The starting design was a 67-residue helical minibinder set against the ascorbate-specific PTS system EIIA component from Bacillota.

Target sequence: MLLDRVTLEDIEVNLKAEDWREAIQMSARLLLERGAIKESYIDGMIQSVENNGPYIVIAKHIALAHTRPEFGVIHGGLTFATLADGVAFGSDMFDPVKLIITLAATDSESHLEVLSELAEVLMDEEKVTRLIEANSSQAFYDELTKEG

Starting binder sequence: MPNKKNQKQAAEAMAELEKIIEEGIKNGKSKKEIIKEMDKALDGYDVTWYRESILAQFIILLAKLMR

Predicted structure:
């Protein structure tokens, strides 16, 4: 359902970030440019990782970049970014991060549906590998939206 | 400066979610029912700052176990 509304404008591939802070900043750029989030939301995500550690790294190679919506969500959005080179976030189990999913949501119930749909994609390690290795936003989109 | 109370709350929440998954699968609950139970269970813990991360991790685990 929510993944059916993802478009090429929600996807960036092979971003070159030197560290995890830059990775978060670059990955959130699409939401910032379209007015879905304020700069303070990006600052809030970085501050939360500085204060609490790399809790946003949720599976091998994967981060779910998010924080509390009062830090600056204007309207909902979901974006995907791959990193050309893996970036260490400090997660012993899951580093390096190669895929950042940025989530801006305005209520907790819509979070649960998004997380459910993402989990069906992310549980498939071969699919995740193909997503990470996609060489274009179109290739990423085709892999993300194909069944099976 | 790590908050020891928050770290303990997270560990207790994760243990509770493991139980919910195990019991839900044994009792034939749907994936949706188990996910709602996990989300509701987190209301009992002070885990606001990493709630979505914990949920994401455990929903992925659930999807793997029930595929």
């Amino acid at each position: 359902m929510l993944l059916d509304r993802v478009t090429l404008e929600d996807i960036e591939v092979n971003l070159k970030a030197e560290d995890w802070r830059e990775a978060i900043q670059m990955s959130a750029r699409l939401l910032l440019e379209r007015g879905a989030i304020k700069e303070s939301y990006i600052d809030g995500m970085i501050q939360s990782v500085e204060n609490n550690g790399p809790y946003i790294v949720i599976a091998k190679h994967i981060a779910l970049a998010h924080t509390r919506p009062e830090f600056g969500v204007i309207h909902g959005g979901l974006t995907f970014a791959t990193l050309a080179d893996g970036v260490a976030f400090g997660s012993d189990m899951f580093d390096p991060v190669k895929l950042i999913i940025t989530l801006a949501a305005t209520d907790s119930e819509s979070h649960l549906e998004v997380l459910s749909e993402l989990a069906e994609v992310l549980m498939d390690e071969e699919k995740v590998t193909r997503l990470i290795e996609a060489n274009s936003s179109q290739a990423f989109y085709d892999e993300l939206t194909k069944e099976g | 400066m790590p908050n020891k109370k928050n770290q303990k709350q997270a560990a207790e929440a994760m243990a509770e979610l493991e139980k919910i998954i195990e019991e839900g699968i044994k009792n034939g609950k749907s994936k949706k029912e188990i996910i709602k139970e996990m989300d509701k269970a987190l209301d009992g813990y002070d885990v606001t700052w990493y709630r979505e991360s914990i949920l994401a991790q455990f929903i992925i685990l659930l999807a793997k176990l029930m595929r």

The binder's third helix supplied most of the interface. Its early turns lay against target Tyr55, Ile58, His66 and His111, and its hydrophobic face continued across target Leu115, Ala119, Leu122 and Met123. Binder Lys31 and Lys64 formed salt bridges with target Glu120 and Glu125, respectively. All structures and binding effects here were computed, and only experiments could confirm them.

## Mutant 1: positions 50 and 67

Changing tyrosine 50 to leucine and arginine 67 to methionine left predicted binding about the same, so the start remained the working design. The new side chains kept the old partners, target Tyr55 and Met123, suggesting that nonpolar contact sufficed at both loop positions.

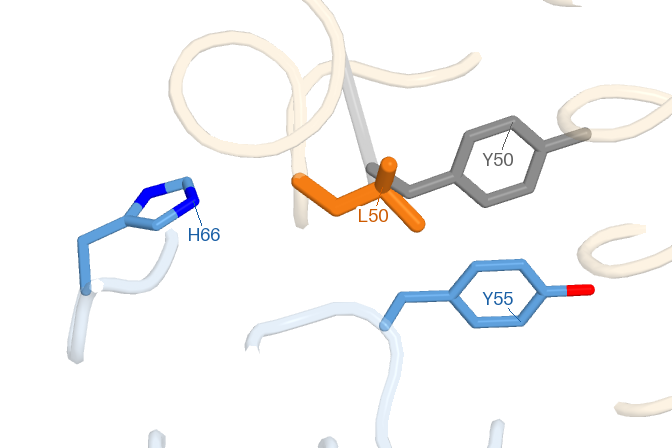
Tyrosine 50 to leucine, with the old side chain in gray, the new in orange, and target Tyr55 and His66 in blue. Only one of the repeated predictions is pictured each time, with dashes for its possible hydrogen bonds; the discussion ignores those that don't recur across predictions.

## Mutant 2: position 57

Glutamine 57 to leucine was predicted to destabilize the complex and was dropped. Glutamine had rested against target Ile58, whereas leucine met Phe94 instead. The shorter, branched side chain may have fitted poorly beside Ile58.

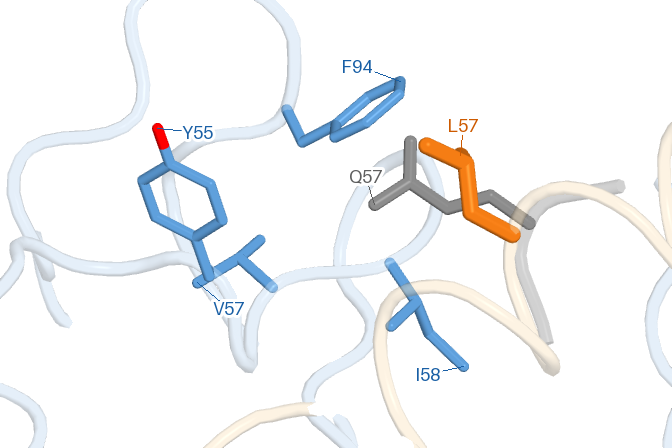
Glutamine 57 to leucine, near target Tyr55, Val57, Ile58 and Phe94.

## Mutant 3: position 31

Lysine 31 to tyrosine scored level with the working design and was not kept. This second-helix position lost its salt bridge to target Glu120 and found no lasting replacement, so the charge pair apparently contributed little.

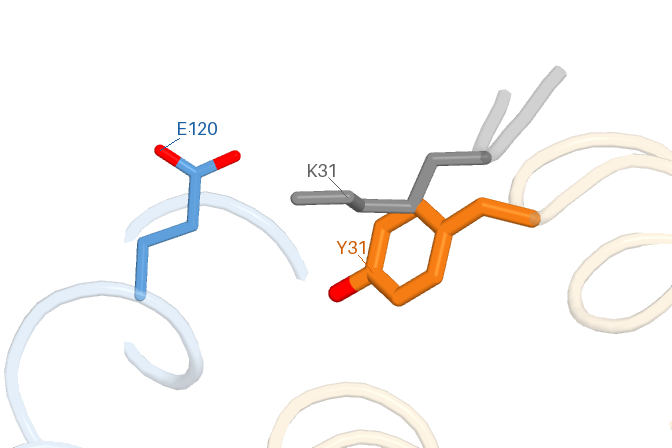
Lysine 31 to tyrosine, with target Glu120.

## Mutant 4: position 48

Threonine 48 to valine made little predicted difference and was set aside. Exchanging a hydroxyl for a methyl group firmed up this loop's contact with target Arg68, and binder Trp49 reached target Ser48, without evident benefit.

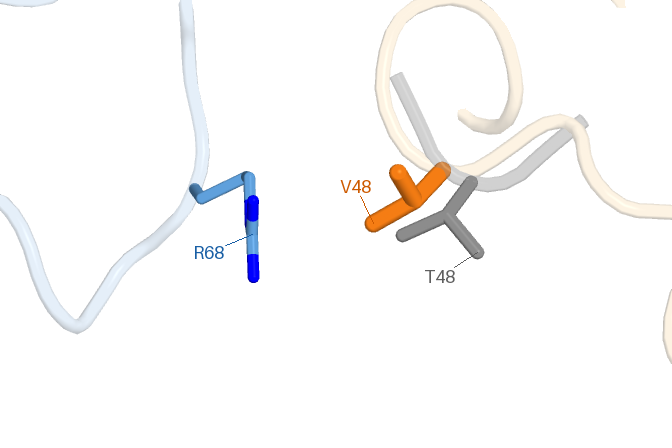
Threonine 48 to valine, beside target Arg68.

## Mutant 5: position 55

With leucine 55 changed to valine, the mutant was predicted to bind worse, and leucine stayed. Leucine had pressed against target Leu115, while valine only grazed Leu112 and Leu115. Its shorter reach and lower helix propensity could both have contributed.

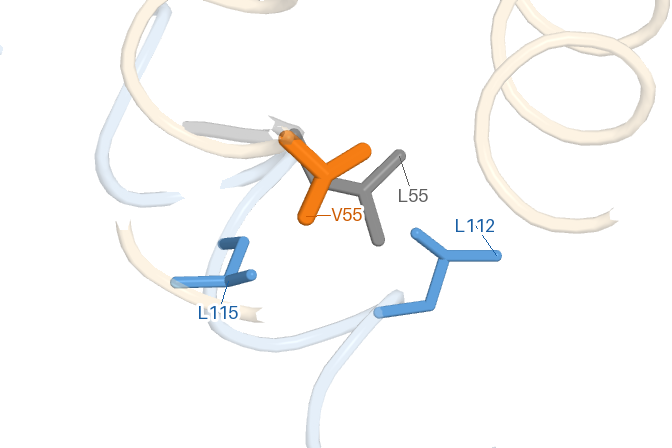
Leucine 55 to valine, facing target Leu112 and Leu115.

## Mutant 6: positions 52 and 64

Together, glutamate 52 to lysine and lysine 64 to arginine were predicted to stabilize the complex, and both entered the working design. Lys52 lost glutamate's hydrogen bond to target His111 but stayed against both His66 and His111 and also reached Leu103.

At the helix's other end, Arg64 preserved the salt bridge to target Glu125, lay against that residue, and added hydrogen bonds to the backbone of Leu122 and Met123. Arginine's guanidinium group can serve several acceptors at once, which suits exposed carbonyls near the end of a target helix. The paired change did not reveal either substitution's share of the gain.

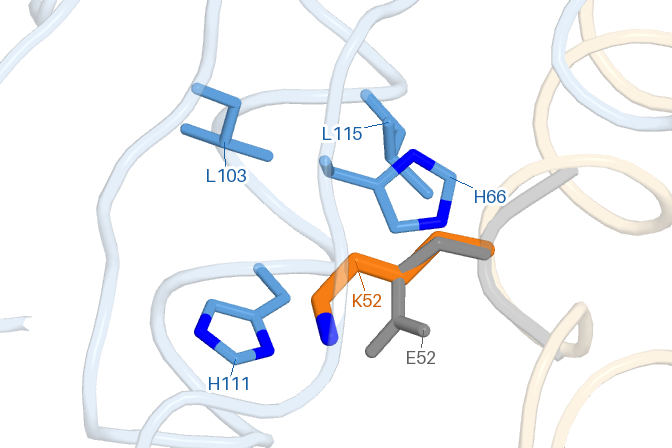
Glutamate 52 to lysine, among target His66, Leu103, His111 and Leu115.

## Mutant 7: position 2

Proline 2 to phenylalanine scored about the same as the new working design and was not adopted. Proline had touched target Asn52, whereas phenylalanine had no consistent partner, suggesting that this terminal contact was dispensable.

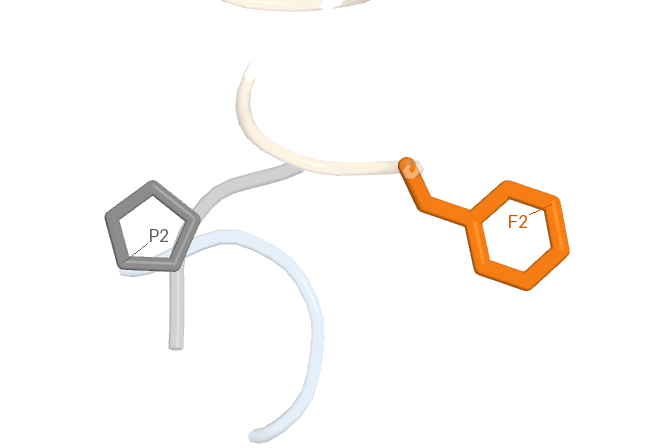
Proline 2 to phenylalanine, with the old binder laid onto the new pose and no target residue close enough to draw.

## Mutant 8: positions 2 and 52

Proline 2 to glutamate, combined with lysine 52 to alanine, scored below the working design and was discarded. Glu2 lost the contact with target Asn52, and Ala52 retained target His66 and His111 but fell short of Leu103. Either the reduced packing or the altered charge might have been responsible.

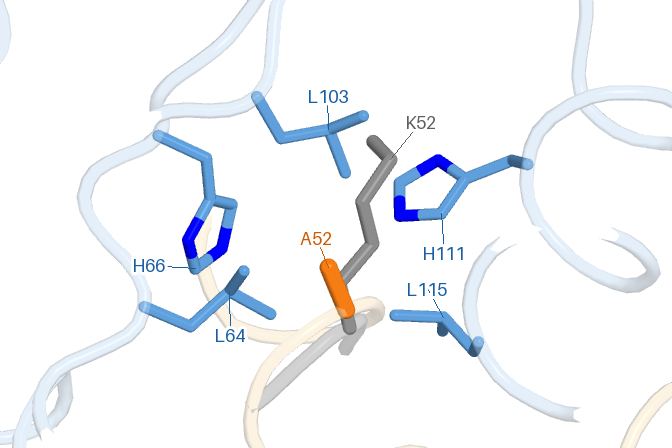
Lysine 52 to alanine, with target Leu64, His66, Leu103, His111 and Leu115.

## Mutant 9: position 60

Isoleucine 60 to aspartate was predicted to destabilize the complex severely and was rejected. Isoleucine had nestled among target Ala119, Leu122 and Met123, and the mutant could not be placed reliably on the target. Burying a carboxylate in that nonpolar patch would probably cost both hydration and hydrophobic packing.

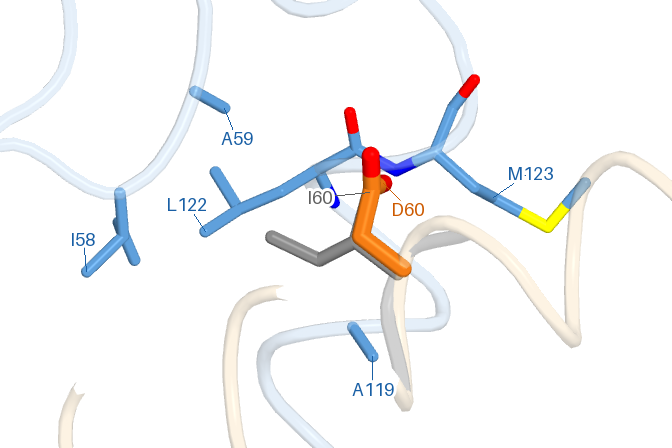
Isoleucine 60 to aspartate, laid onto the earlier design's pose near target Ala119, Leu122 and Met123.

## Mutant 10: positions 6 and 52

The mutant carrying asparagine 6 to aspartate and lysine 52 to glutamine was predicted to bind worse and went no further. Neither residue at position 6 engaged the target consistently. Gln52 gained a hydrogen bond to target His111 but lost Leu103, while binder Arg64 packed less closely with target Glu125. The new bond evidently did not offset the combined changes.

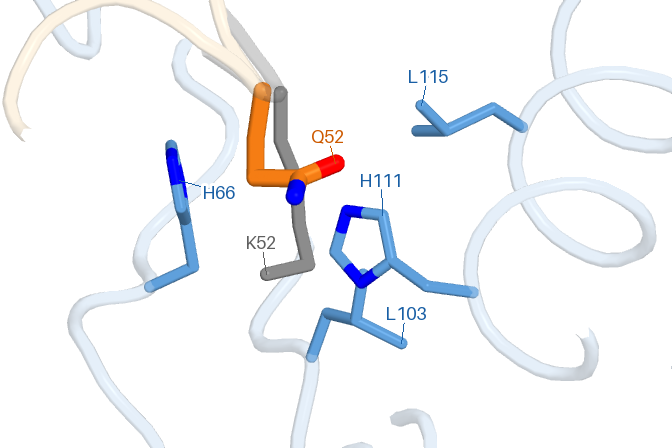
Lysine 52 to glutamine, near target His66, Leu103, His111 and Leu115.

## Mutant 11: positions 35 and 53

Isoleucine 35 to tyrosine with serine 53 to asparagine was predicted to be roughly neutral, and neither was kept. Tyr35 extended from target Leu112 to Ser116. Asn53 hydrogen-bonded to the target backbone at Leu64 instead of Tyr55, and binder Ile59 parted from target Ala119. Gains and losses may have balanced.

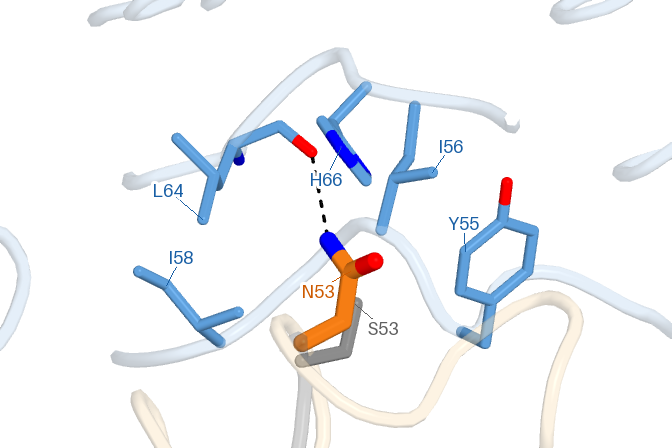
Serine 53 to asparagine, among target Tyr55, Ile56, Ile58, Leu64 and His66.

## Mutant 12: positions 57 and 64

Pairing glutamine 57 to asparagine with arginine 64 to lysine scored below the working design, which stood unchanged. Asn57 traded packing against target Ile58 for a hydrogen bond to its backbone. Lys64 kept the salt bridge to target Glu125 but lost the backbone bonds to Leu122 and Met123. This was consistent with a useful role for arginine, without isolating it.

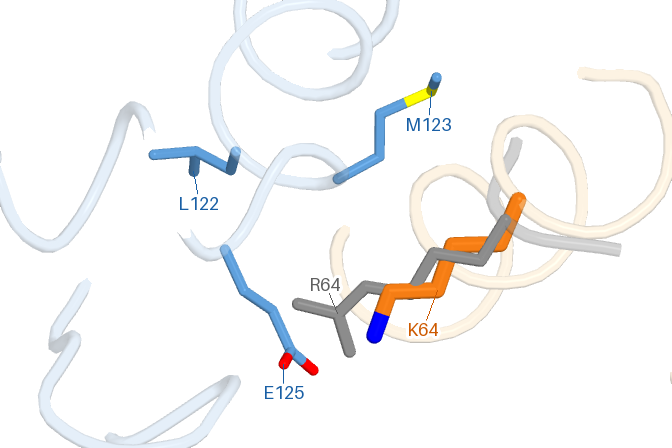
Arginine 64 to lysine, beside target Leu122, Met123 and Glu125.

## Mutant 13: position 53

Worse binding was predicted for serine 53 to valine, so serine remained. Valine touched target Tyr55, Ile56 and Ile58, but its side chain could not hydrogen-bond to the target backbone as serine and asparagine had. This site may prefer a polar residue, or may tolerate beta-branching poorly within the helix.

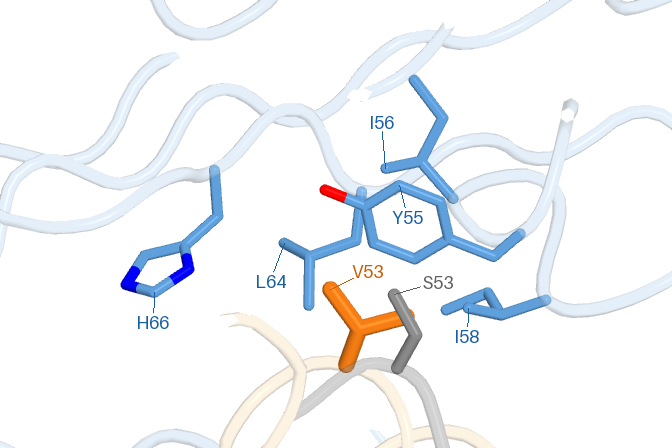
Serine 53 to valine, with target Tyr55, Ile56, Ile58, Leu64 and His66.

## Mutant 14: position 48

Threonine 48 to aspartate left predicted stability essentially unchanged and was not retained. Like threonine, aspartate merely brushed target Arg68, and no salt bridge formed despite the opposite charges.

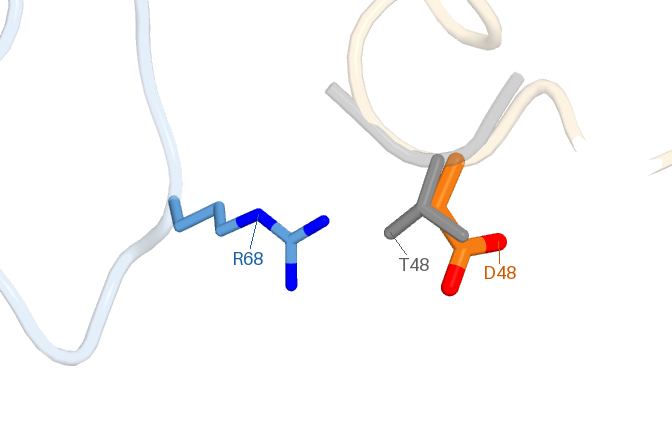
Threonine 48 to aspartate, near target Arg68.

## Mutant 15: position 57

Glutamine 57 to methionine scored on a par with the working design and was passed over. Unlike leucine, methionine preserved the packing against target Ile58. It resembles glutamine in reach and flexibility, so shape seemed to matter more here than polarity.

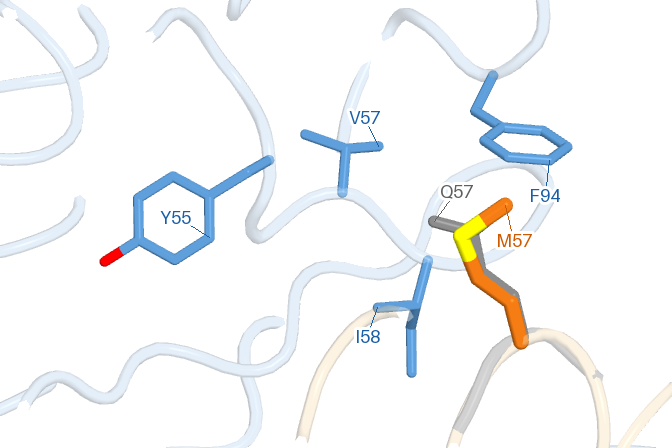
Glutamine 57 to methionine, with target Tyr55, Val57, Ile58 and Phe94.

## Mutant 16: position 52

Changing lysine 52 to serine had little predicted effect, and lysine stayed. Serine kept target His66 and exchanged Leu103 and His111 for Leu115, while the binder's amino-terminal region gained contacts around target Asn51 and Asn52. These may have compensated, but the result argued against a strict need for length or positive charge at position 52.

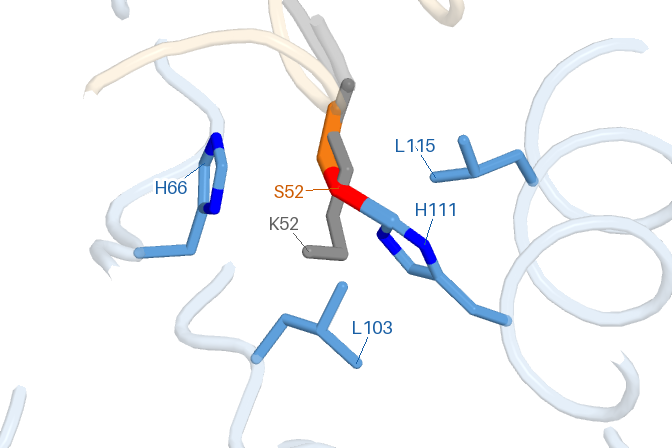
Lysine 52 to serine, among target His66, Leu103, His111 and Leu115.

## Mutant 17: positions 35 and 56

Isoleucine 35 to methionine plus alanine 56 to tryptophan scored far below the working design and was rejected. Met35 touched target Leu112 and Ser116, as the tolerated tyrosine had. Where alanine had met only target Ile58, Trp56 also reached Leu64, Ile101, Leu115, Leu118 and Leu122. However, binder Ile60 and Arg64 both lost their hold on target Leu122. The bulky indole may have wedged the surfaces apart, although it was not tested alone.

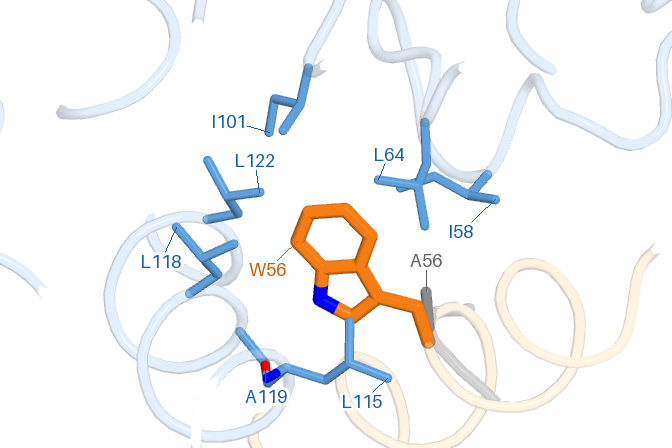
Alanine 56 to tryptophan, among target Ile58, Leu64, Ile101, Leu115, Leu118 and Leu122.

## Mutant 18: position 56

Alanine 56 to leucine was predicted to bind better and joined the working design. Leucine kept target Ile58 and added Leu64, Leu115, Leu118 and Ala119, while binder Ile60 and Arg64 held their contacts. It probably filled a hydrophobic pocket too large for alanine and too small for tryptophan. Nearby, target Tyr55 exchanged its contacts with binder Ser53 for packing against Ala10 and Met14 of the binder's first helix.

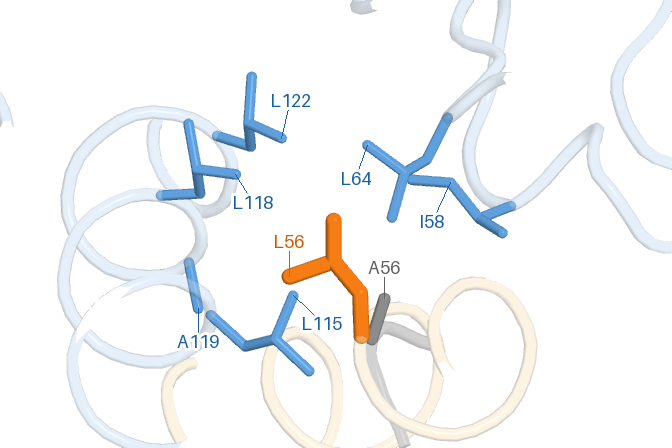
Alanine 56 to leucine, among target Ile58, Leu64, Leu115, Leu118, Ala119 and Leu122.

## The resulting design

The best design overall carried glutamate 52 to lysine, alanine 56 to leucine and lysine 64 to arginine. It was predicted to bind far better than the start, with a confidently modelled interface.

Final binder sequence: MPNKKNQKQAAEAMAELEKIIEEGIKNGKSKKEIIKEMDKALDGYDVTWYRKSILLQFIILLARLMR

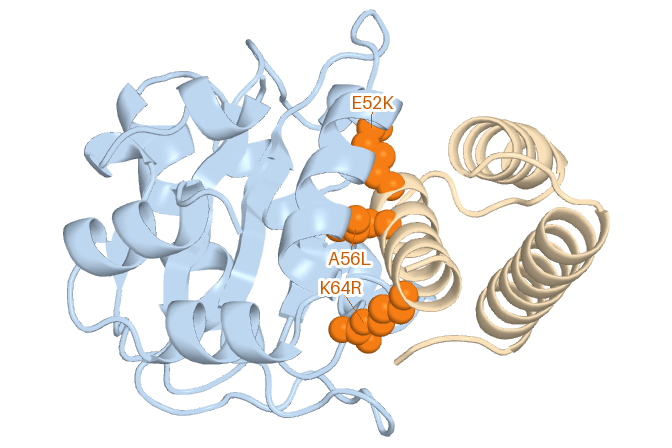
The final complex, with the target in pale blue, the binder in pale orange and the substituted side chains as orange spheres.

The predictions favored a binder whose third helix presented a closely fitted hydrophobic face: Leu55 against target Leu115, Leu56 in the pocket lined by target Ile58, Leu64 and Leu118, and Ile60 against target Ala119, Leu122 and Met123. Around this core they favored a small polar residue at binder position 53 and a long, flexible one at 57. Lys52 and Arg64 were favored as a pair, with arginine bonding to the target backbone and serine an acceptable alternative at 52.

The substitutions tried in the binder's loops and second helix offered no predicted gain. The changes to avoid were aspartate at 60, valine at 53 or 55, leucine at 57 and, probably, a ring as large as tryptophan's at 56.